A nanobody against the transcriptional regulator YafY

A methionine on a loop, a greasy side chain with acidic neighbours, marks this site on the DNA-binding transcriptional regulator YafY from unclassified Breznakia. The sequence used may be just one domain of the protein. All structures and changes in binding here are computed, and none has been checked by experiment.

Target: MRKDYRFFKLTRIPDIEMIDEYFVRDIPENIFERSDDFEMEMIQVTLLFDVSMRTRVFEKFEEEDIQIKEEGIYVYTEMPNNDLLDSYILSCGDKVKVITPDVVRTRIIEKAKKLLEKYNI

Starting nanobody: EVQLVESGGGLVQTGDSLRLSCAASGSIIEIEIMAWFRQAPGKQRELVARVDNAGRTGYADFAKVRFTISRDTAKQTVYLQMSSLRPEDTAVYYCAVIADLKKYWGQGTQVTVSS

Backbone model:
């Protein structure tokens, strides 16, 4: 019986490295990555916002997911793993950077390259 | 916080129809996707149908012919019309939404289809 399988989410982001090991071992990974629900799939992201975004970040994200550092404002949260996330990131212009995961970073970079191609650059 | 309240489940016979409803409430700027999932005993939770804010729908293969998803944007409510029900459709049906880029789940409503 899985005692704590249900909740490896955002409430356990005091230090990201510690969270990954325990909950993954008790849960078959392919249960959460079923192809039939890819439109509703969530992914854990780390976003780094410019400090000028402070008000918007605190309005959108839970305080427990936000960490203010010298280089900017880090947000650790789950967001949709689809174009909804990508559109949000792009709407922030150059005021946000995806730190992890690589699959999201790559998607944003590819969309930015395609956008530059639209302007013959 | 967003809350989801499902209704419309119950015990029915093979061949019957049911309409499930799920109303979303709370501080919501936008509901991007509304969906129904189901989980039969001993099985993985699986998507049944989804609808986005442009009205585009998607269905699992088992649902394409017999089930219809719709939403009422004014009421922030999603429906699942289930027709020609079979014992295999017996499951807990869960409402799920993506609202303001966060995912929320309802508590589920039991649908039981007897022979």
């Amino acid at each position: 019986m899985r005692k704590d399988y249900r909740f490896f989410k955002l409430t356990r982001i005091p230090d990201i490295e510690m969270i990954d090991e325990y909950f993954v071992r008790d849960i078959p990974e392919n249960i959460f990555e079923r192809s039939d629900d890819f439109e509703m799939e969530m992914i854990q992201v780390t976003l780094l916002f410019d400090v000028s975004m402070r008000t918007r970040v605190f309005e959108k994200f839970e305080e427990e997911d936000i960490q203010i550092k010298e280089e900017g404002i880090y947000v650790y949260t789950e967001m949709p793993n689809n174009d909804l996330l990508d559109s949000y990131i792009l709407s922030c212009g150059d005021k946000v950077k995806v730190i992890t995961p690589d699959v999201v970073r790559t998607r944003i970079i590819e969309k930015a390259k395609k956008l530059l191609e639209k302007y013959n650059i | 916080e967003v809350q989801l309240v499902e209704s419309g489940g119950g015990l029915v016979q093979t061949g019957d129809s049911l309409r499930l409803s799920c109303a979303a409430s709370g501080s919501i700027i936008e509901i991007e996707i509304m969906a129904w999932f189901r989980q039969a005993p001993g099985k993985q939770r699986e998507l049944v149908a989804r609808v986005d804010n442009a009205g585009r729908t998607g269905y699992a293969d088992f649902a394409k012919v017999r089930f219809t998803i719709s939403r009422d944007t004014a009421k922030q409510t999603v429906y699942l019309q289930m027709s020609s029900l079979r014992p295999e459709d017996t499951a807990v049906y869960y409402c799920a939404v993506i609202a303001d880029l966060k995912k929320y789940w309802g508590q589920g409503t039991q649908v039981t289809v007897s022979s």

Numbering runs sequentially along each chain, not by an antibody scheme. The methionine is the target's M40, surrounded at the start by the binder's I33, A35, F37, I98 and K103. The binder's L101, in CDR3, lies against the target's K60, M79, P80, L84 and Y88. Each design is compared with the reference, the best so far, initially this nanobody.

With I33→W, A96→E and K103→D, would the binder hold the target more firmly? No, far less firmly, the prediction says. All three original residues touch the target's M40, A96 only faintly. The variant has no reliable pose, but a bulky ring and two acids may suit the methionine and its acidic surroundings poorly.

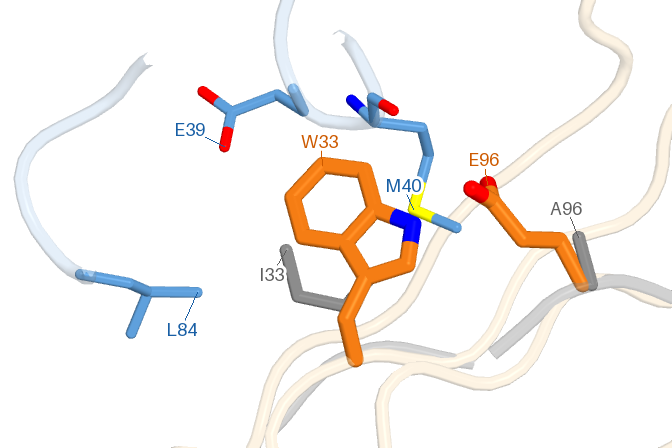
I33→W and A96→E overlaid on the reference pose near the target's E39, M40 and L84, with old side chains gray, new ones orange and target residues blue. Throughout, dashed lines are the polar contacts of just the one model drawn; a bond that most other predictions lack is treated as absent in the text.

Suppose we introduce I33→V, L101→F, K102→R and K103→Y: what happens to binding? It is predicted to fall steeply. The mutations disturb packing on the target's M40 and L84 and the residue that pairs with its E62. No trustworthy arrangement emerges to single out a culprit.

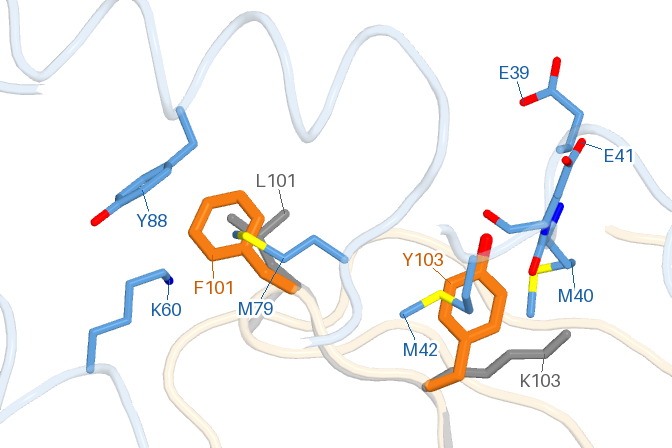
L101→F and K103→Y overlaid on the reference pose near the target's M40, M42, M79 and Y88.

Do I33→M, R50→K and L101→M undermine what the reference does well? Yes, severely, as modelled. Two branched side chains that meet the target's L84 become flexible ones, and the arginine paired with its E39 is shortened. Each swap looks mild, yet together they leave the binder's placement uncertain.

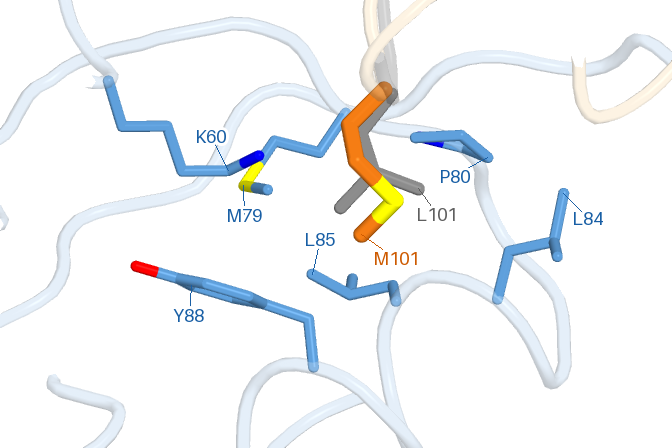
L101→M overlaid on the reference pose among the target's M79, P80, L84 and Y88.

Could V97→P, D100→E, L101→Y and K103→Q cost the binder some grip? Yes, the computed grip loosens greatly, with no dependable pose. Proline may distort CDR3, and tyrosine may be too large and polar for the leucine's place beside the target's M79 and P80.

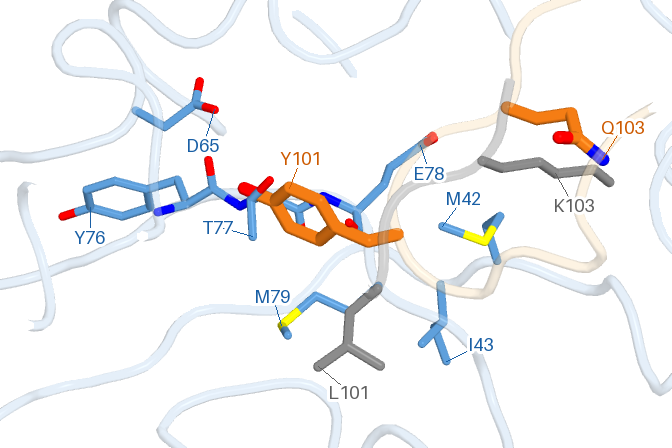
L101→Y and K103→Q overlaid on the reference pose near the target's M42, T77, E78 and M79.

Is the variant with I33→N, R50→Y and V97→Y a stronger binder than the reference, or a weaker one? A much weaker one is predicted. Asparagine is a polar substitute beside the target's M40 and L84, and tyrosine cannot keep the salt bridge to its E39. These are only inferences, as the docking is unsettled.

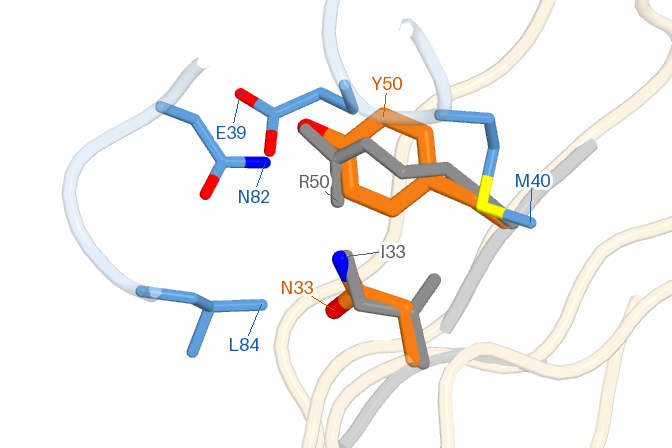
R50→Y and I33→N overlaid on the reference pose near the target's E39, M40 and L84.

Would A54→D, R56→A and D100→N give a firmer hold? No, the expected hold is far looser, and no credible pose is found. The binder's A54 and R56 make no lasting contact in the reference, and D100 only grazes the target's K60, so the contacts do not explain this.

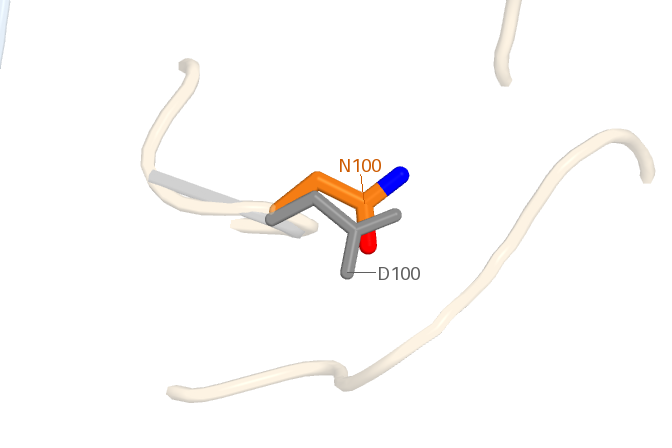
D100→N overlaid on the reference pose, with no target residue near enough to draw.

What happens to binding with R50→K, N53→K and K103→M? Predicted binding increases, and this design becomes the reference. The binder settles differently: position 50 trades its salt bridge with the target's E39 for packing on F38 and a hydrogen bond to that residue's backbone. The binder's M103 gives up a backbone hydrogen bond but still lies against the target's M40 and M42, plausible company for an uncharged chain, while K53 makes no lasting contact.

The binder's I33 leaves the target's L84 and joins D52 on the target's F38, and the binder's D100 pairs with the target's K60. No mutation can take sole credit, and R50→K has already appeared in a design that fared badly.

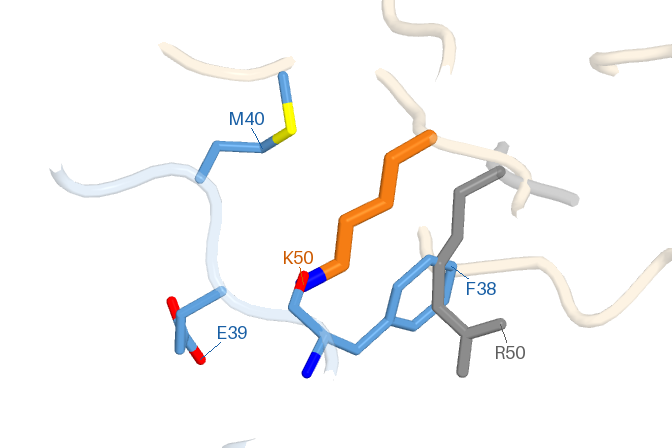
R50→K beside the target's F38, E39 and M40.

Do A35→L, K50→Q, D52→S and D100→P undermine the new reference? Yes, heavily, in the prediction. They alter contacts with the target's F38 and remove the acid paired with its K60, while leucine may crowd its M40. The model cannot place this variant with confidence.

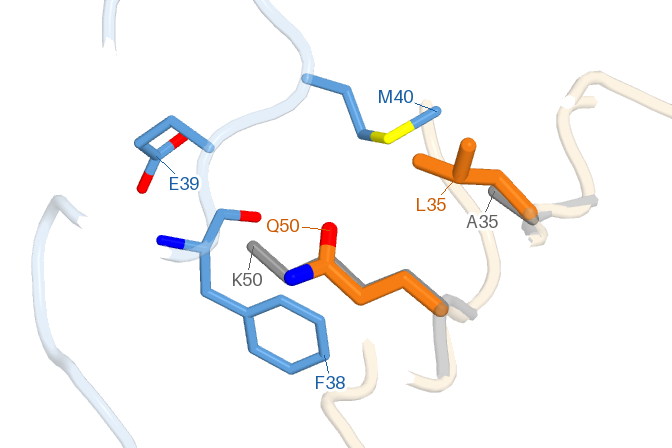
K50→Q and A35→L overlaid on the reference pose near the target's F38, E39 and M40.

Could A35→V, D52→T and L101→F loosen the grip? Yes, the modelled loss is large, again without a reliable pose. The binder's A35 rests on the target's M40, and its L101 on the patch around L84. Both places may lack room for more bulk.

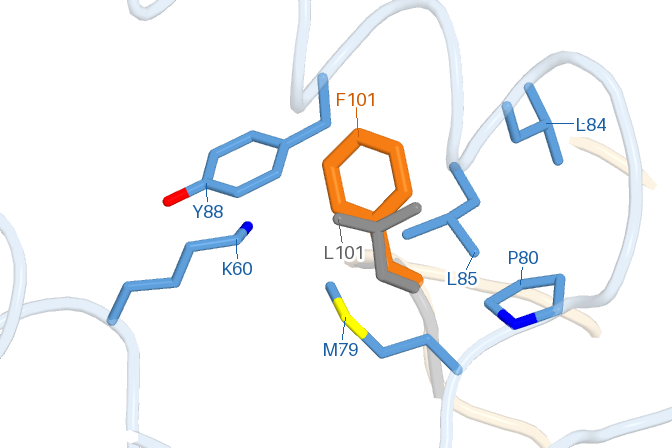
L101→F overlaid on the reference pose among the target's M79, P80, L84 and Y88.

Do E32→D, G58→R and Y59→I make a stronger binder or a weaker one? A stronger one, as computed, and all three are carried into the reference. Where glycine hardly reaches the target's F38, arginine's long side chain now lies against it, a plausible source of the gain. The binder's D32 still meets the target's L84, and I59 has no steady partner. The improvement comes despite the binder's D52 now sitting near the target's like-charged D37.

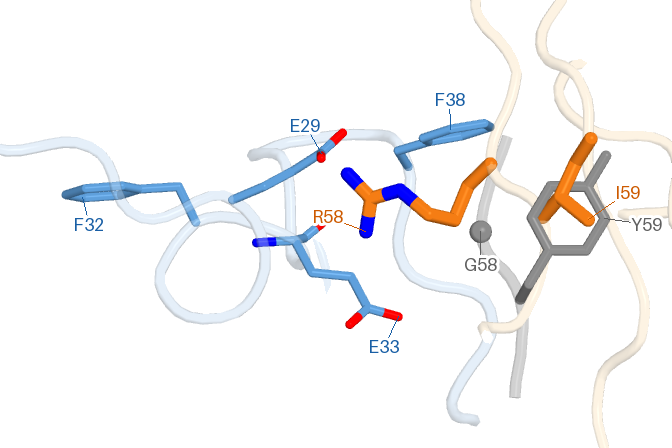
G58→R and Y59→I with the target's F32, E33 and F38.

Would the binder hold on more firmly with D32→E, K50→M and V51→F? No, much less firmly by prediction. Methionine packs on the target's F38, E39 and M40 but cannot make lysine's hydrogen bond to the F38 backbone. Contacts at binder positions 32 and 51 hardly change. The pose moves, and a new salt bridge from the binder's R58 to the target's E39 does not rescue it.

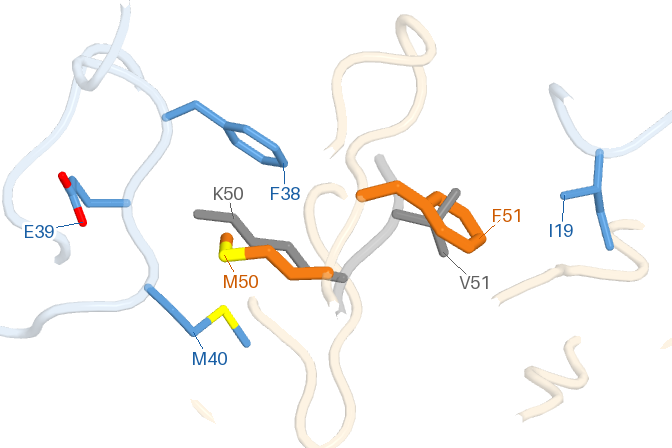
K50→M and V51→F near the target's F38, E39 and M40, with the old binder overlaid on the new pose.

If I33→T, K50→F and I98→L go in, what happens to binding? It is expected to drop sharply. In a shifted pose, the binder's F50 lacks the backbone hydrogen bond, T33 loses the target's F38, and L98 leaves the target's M40 for L84. The salt bridge to the target's D37 passes from the binder's R56 to R58. Looser enclosure of F38 and M40 may contribute.

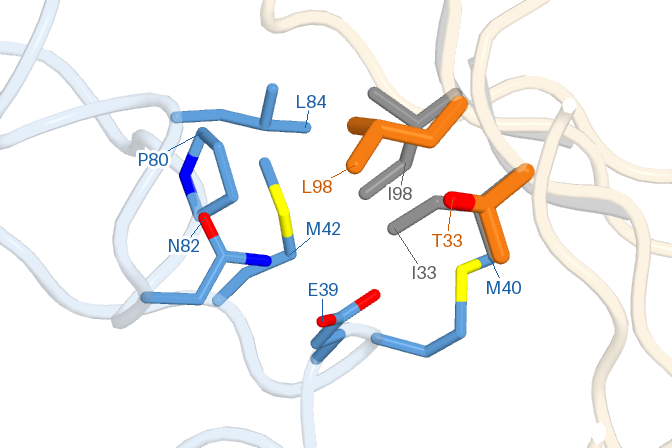
I98→L and I33→T near the target's M40, P80 and L84, with the old binder overlaid on the new pose.

Do K50→R, R58→G and D100→N erode the reference's hold? Yes, the predicted hold weakens. The binder's R50 hydrogen-bonds to the backbone of the target's D37 and F38, so such bonds alone are not enough. As the binder repositions, its L47 gains packing on the target's F38, but positions 33, 52 and 58 lose theirs. The salt bridge to the target's K60 also becomes a neutral hydrogen bond.

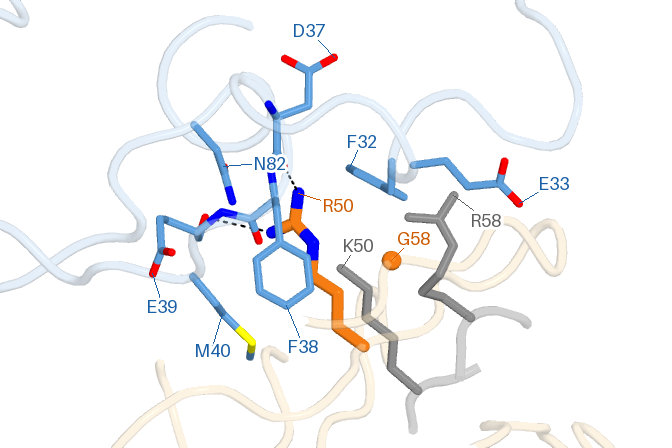
K50→R and R58→G near the target's D37, F38, E39 and M40.

Could I29→T, D52→E, A99→I and D100→F cost the binder grip? No, the computed grip tightens, making this the reference. The binder's F100 exchanges a salt bridge with the target's K60 for packing on K60, F61 and Y88, whose carbon chain and rings suit an aromatic partner. The binder's E52 withdraws from the target's F38 and acidic D37, perhaps easing repulsion, while T29 and I99 make no lasting contact.

The pose adjusts too. The binder's L47 meets the target's F38 and M40, its I33 moves from F38 back to L84, its R56 leaves F38, and its K102 loses the salt bridge to E62. F100 is an appealing explanation, though it is not tested alone.

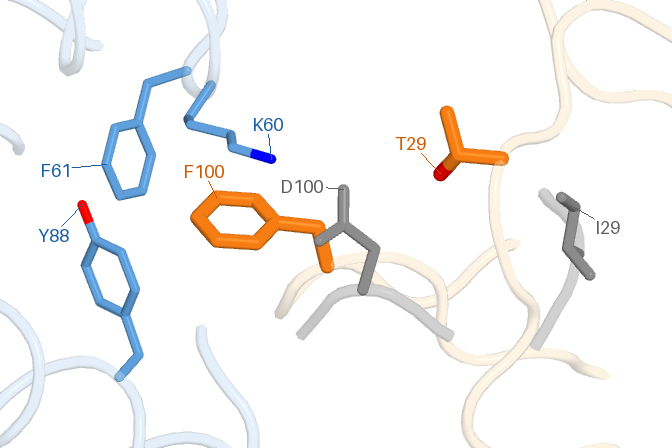
D100→F and I29→T, with the target's K60, F61 and Y88.

Stronger or weaker: which describes the variant with I33→F, K50→F, K102→Y and M103→L? Far weaker, as modelled. The binder's Y102 gains packing and hydrogen bonds around the target's E62 and D65, and L103 keeps methionine's partners. But the binder moves: its F50 loses the backbone bond, F50 and A35 leave the target's M40, and F33 and L101 leave L84. Gains at the rim apparently cannot repay losses at the centre.

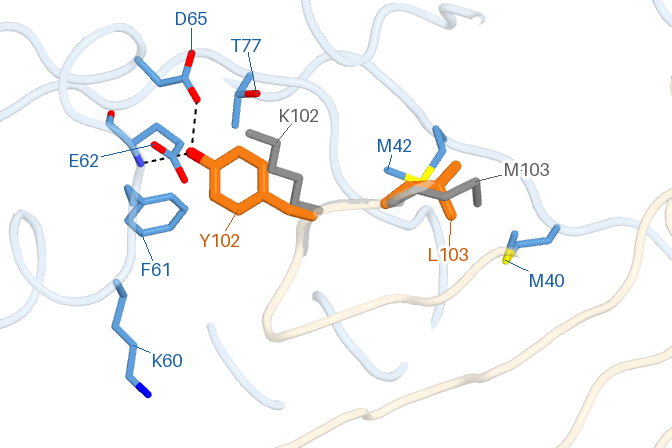
K102→Y and M103→L near the target's M42, F61, E62 and D65, with the old binder overlaid on the new pose.

Would D32→K, R56→H and I59→L secure a firmer hold? No, a looser one is predicted. The binder's K32 still lies against the target's L84, L59 still brushes its F38, and H56 loses only a faint touch on its D37. The contacts offer little explanation.

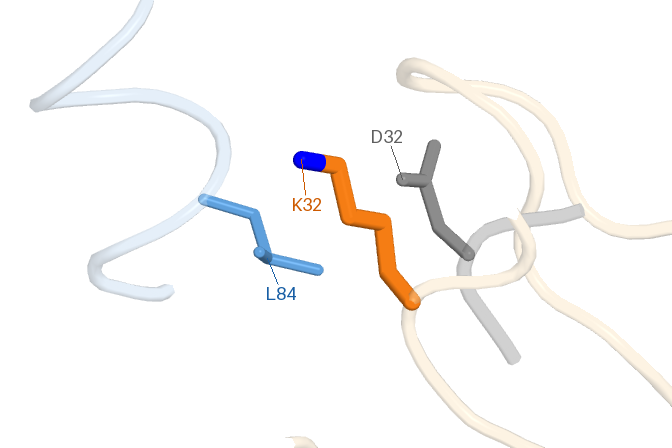
D32→K beside the target's L84.

What happens to binding on introducing D32→E, K50→R, R58→G and F100→D? Computed binding decreases greatly. These returns to starting residues shift the pose and restore salt bridges to the target's K60 and E62. However, position 100 loses its packing on the target's F61 and Y88, position 58 nearly lets go of F38, and L101 leaves L85. The binder's R50 bonds to the backbone of the target's D37 instead of F38. Packing seems worth more here than those charge pairs.

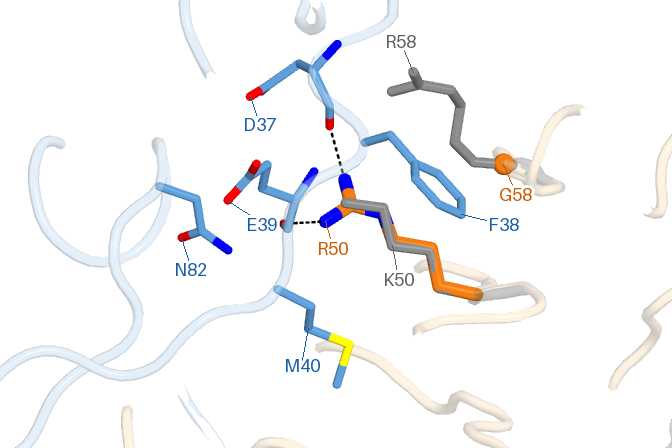
K50→R and R58→G near the target's D37, F38 and M40, with the old binder overlaid on the new pose.

Do D32→V, F100→L and L101→Q undermine the reference? Yes, the predicted setback is large, and the pose is unresolved. Leucine removes the ring beside the target's F61 and Y88, and glutamine puts a polar group among its M79, L84 and L85, probably a poor match.

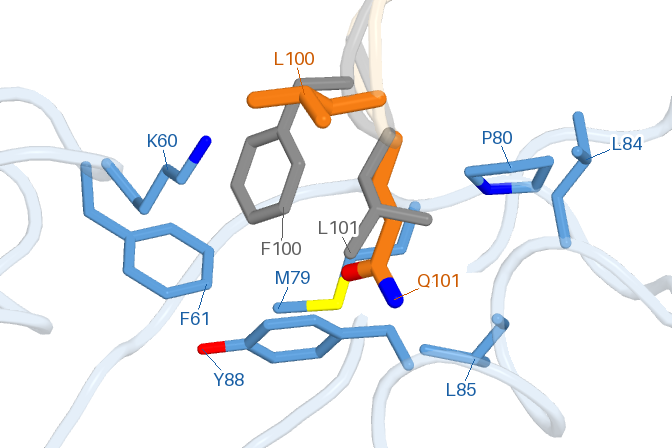
L101→Q and F100→L overlaid on the reference pose among the target's F61, M79, L84 and Y88.

The best design overall is the one that introduces F100, carrying I29→T, E32→D, R50→K, D52→E, N53→K, G58→R, Y59→I, A99→I, D100→F and K103→M. It is predicted to bind far better than the start, with a confidently modelled interface.

Final nanobody: EVQLVESGGGLVQTGDSLRLSCAASGSITEIDIMAWFRQAPGKQRELVAKVEKAGRTRIADFAKVRFTISRDTAKQTVYLQMSSLRPEDTAVYYCAVIIFLKMYWGQGTQVTVSS

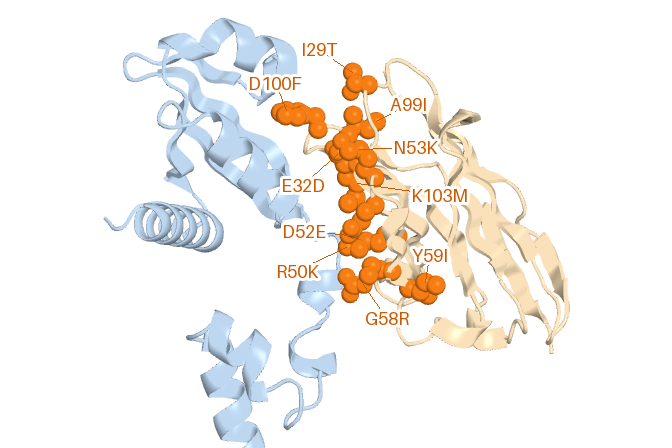
The whole final complex, target pale blue and binder pale orange, with side chains that differ from the start as orange spheres.

The predictions favor enclosing the target's M40 with nonpolar side chains: the binder's I33, a small A35, F37, L47, I98 and M103. The target's F38 is best served by lysine at binder position 50, bonding to its backbone, with L47, R58 and A60 packing against it. Around the target's F61, L84 and Y88, they favor an aromatic ring at binder position 100 and leucine at 101, with D32 at the edge.

They argue against replacing the binder's I33 or L101, enlarging A35, putting a nonpolar residue at 50, or giving up central packing for salt bridges and outlying hydrogen bonds. Since the mutations all come in groups, these preferences are inferred from combinations.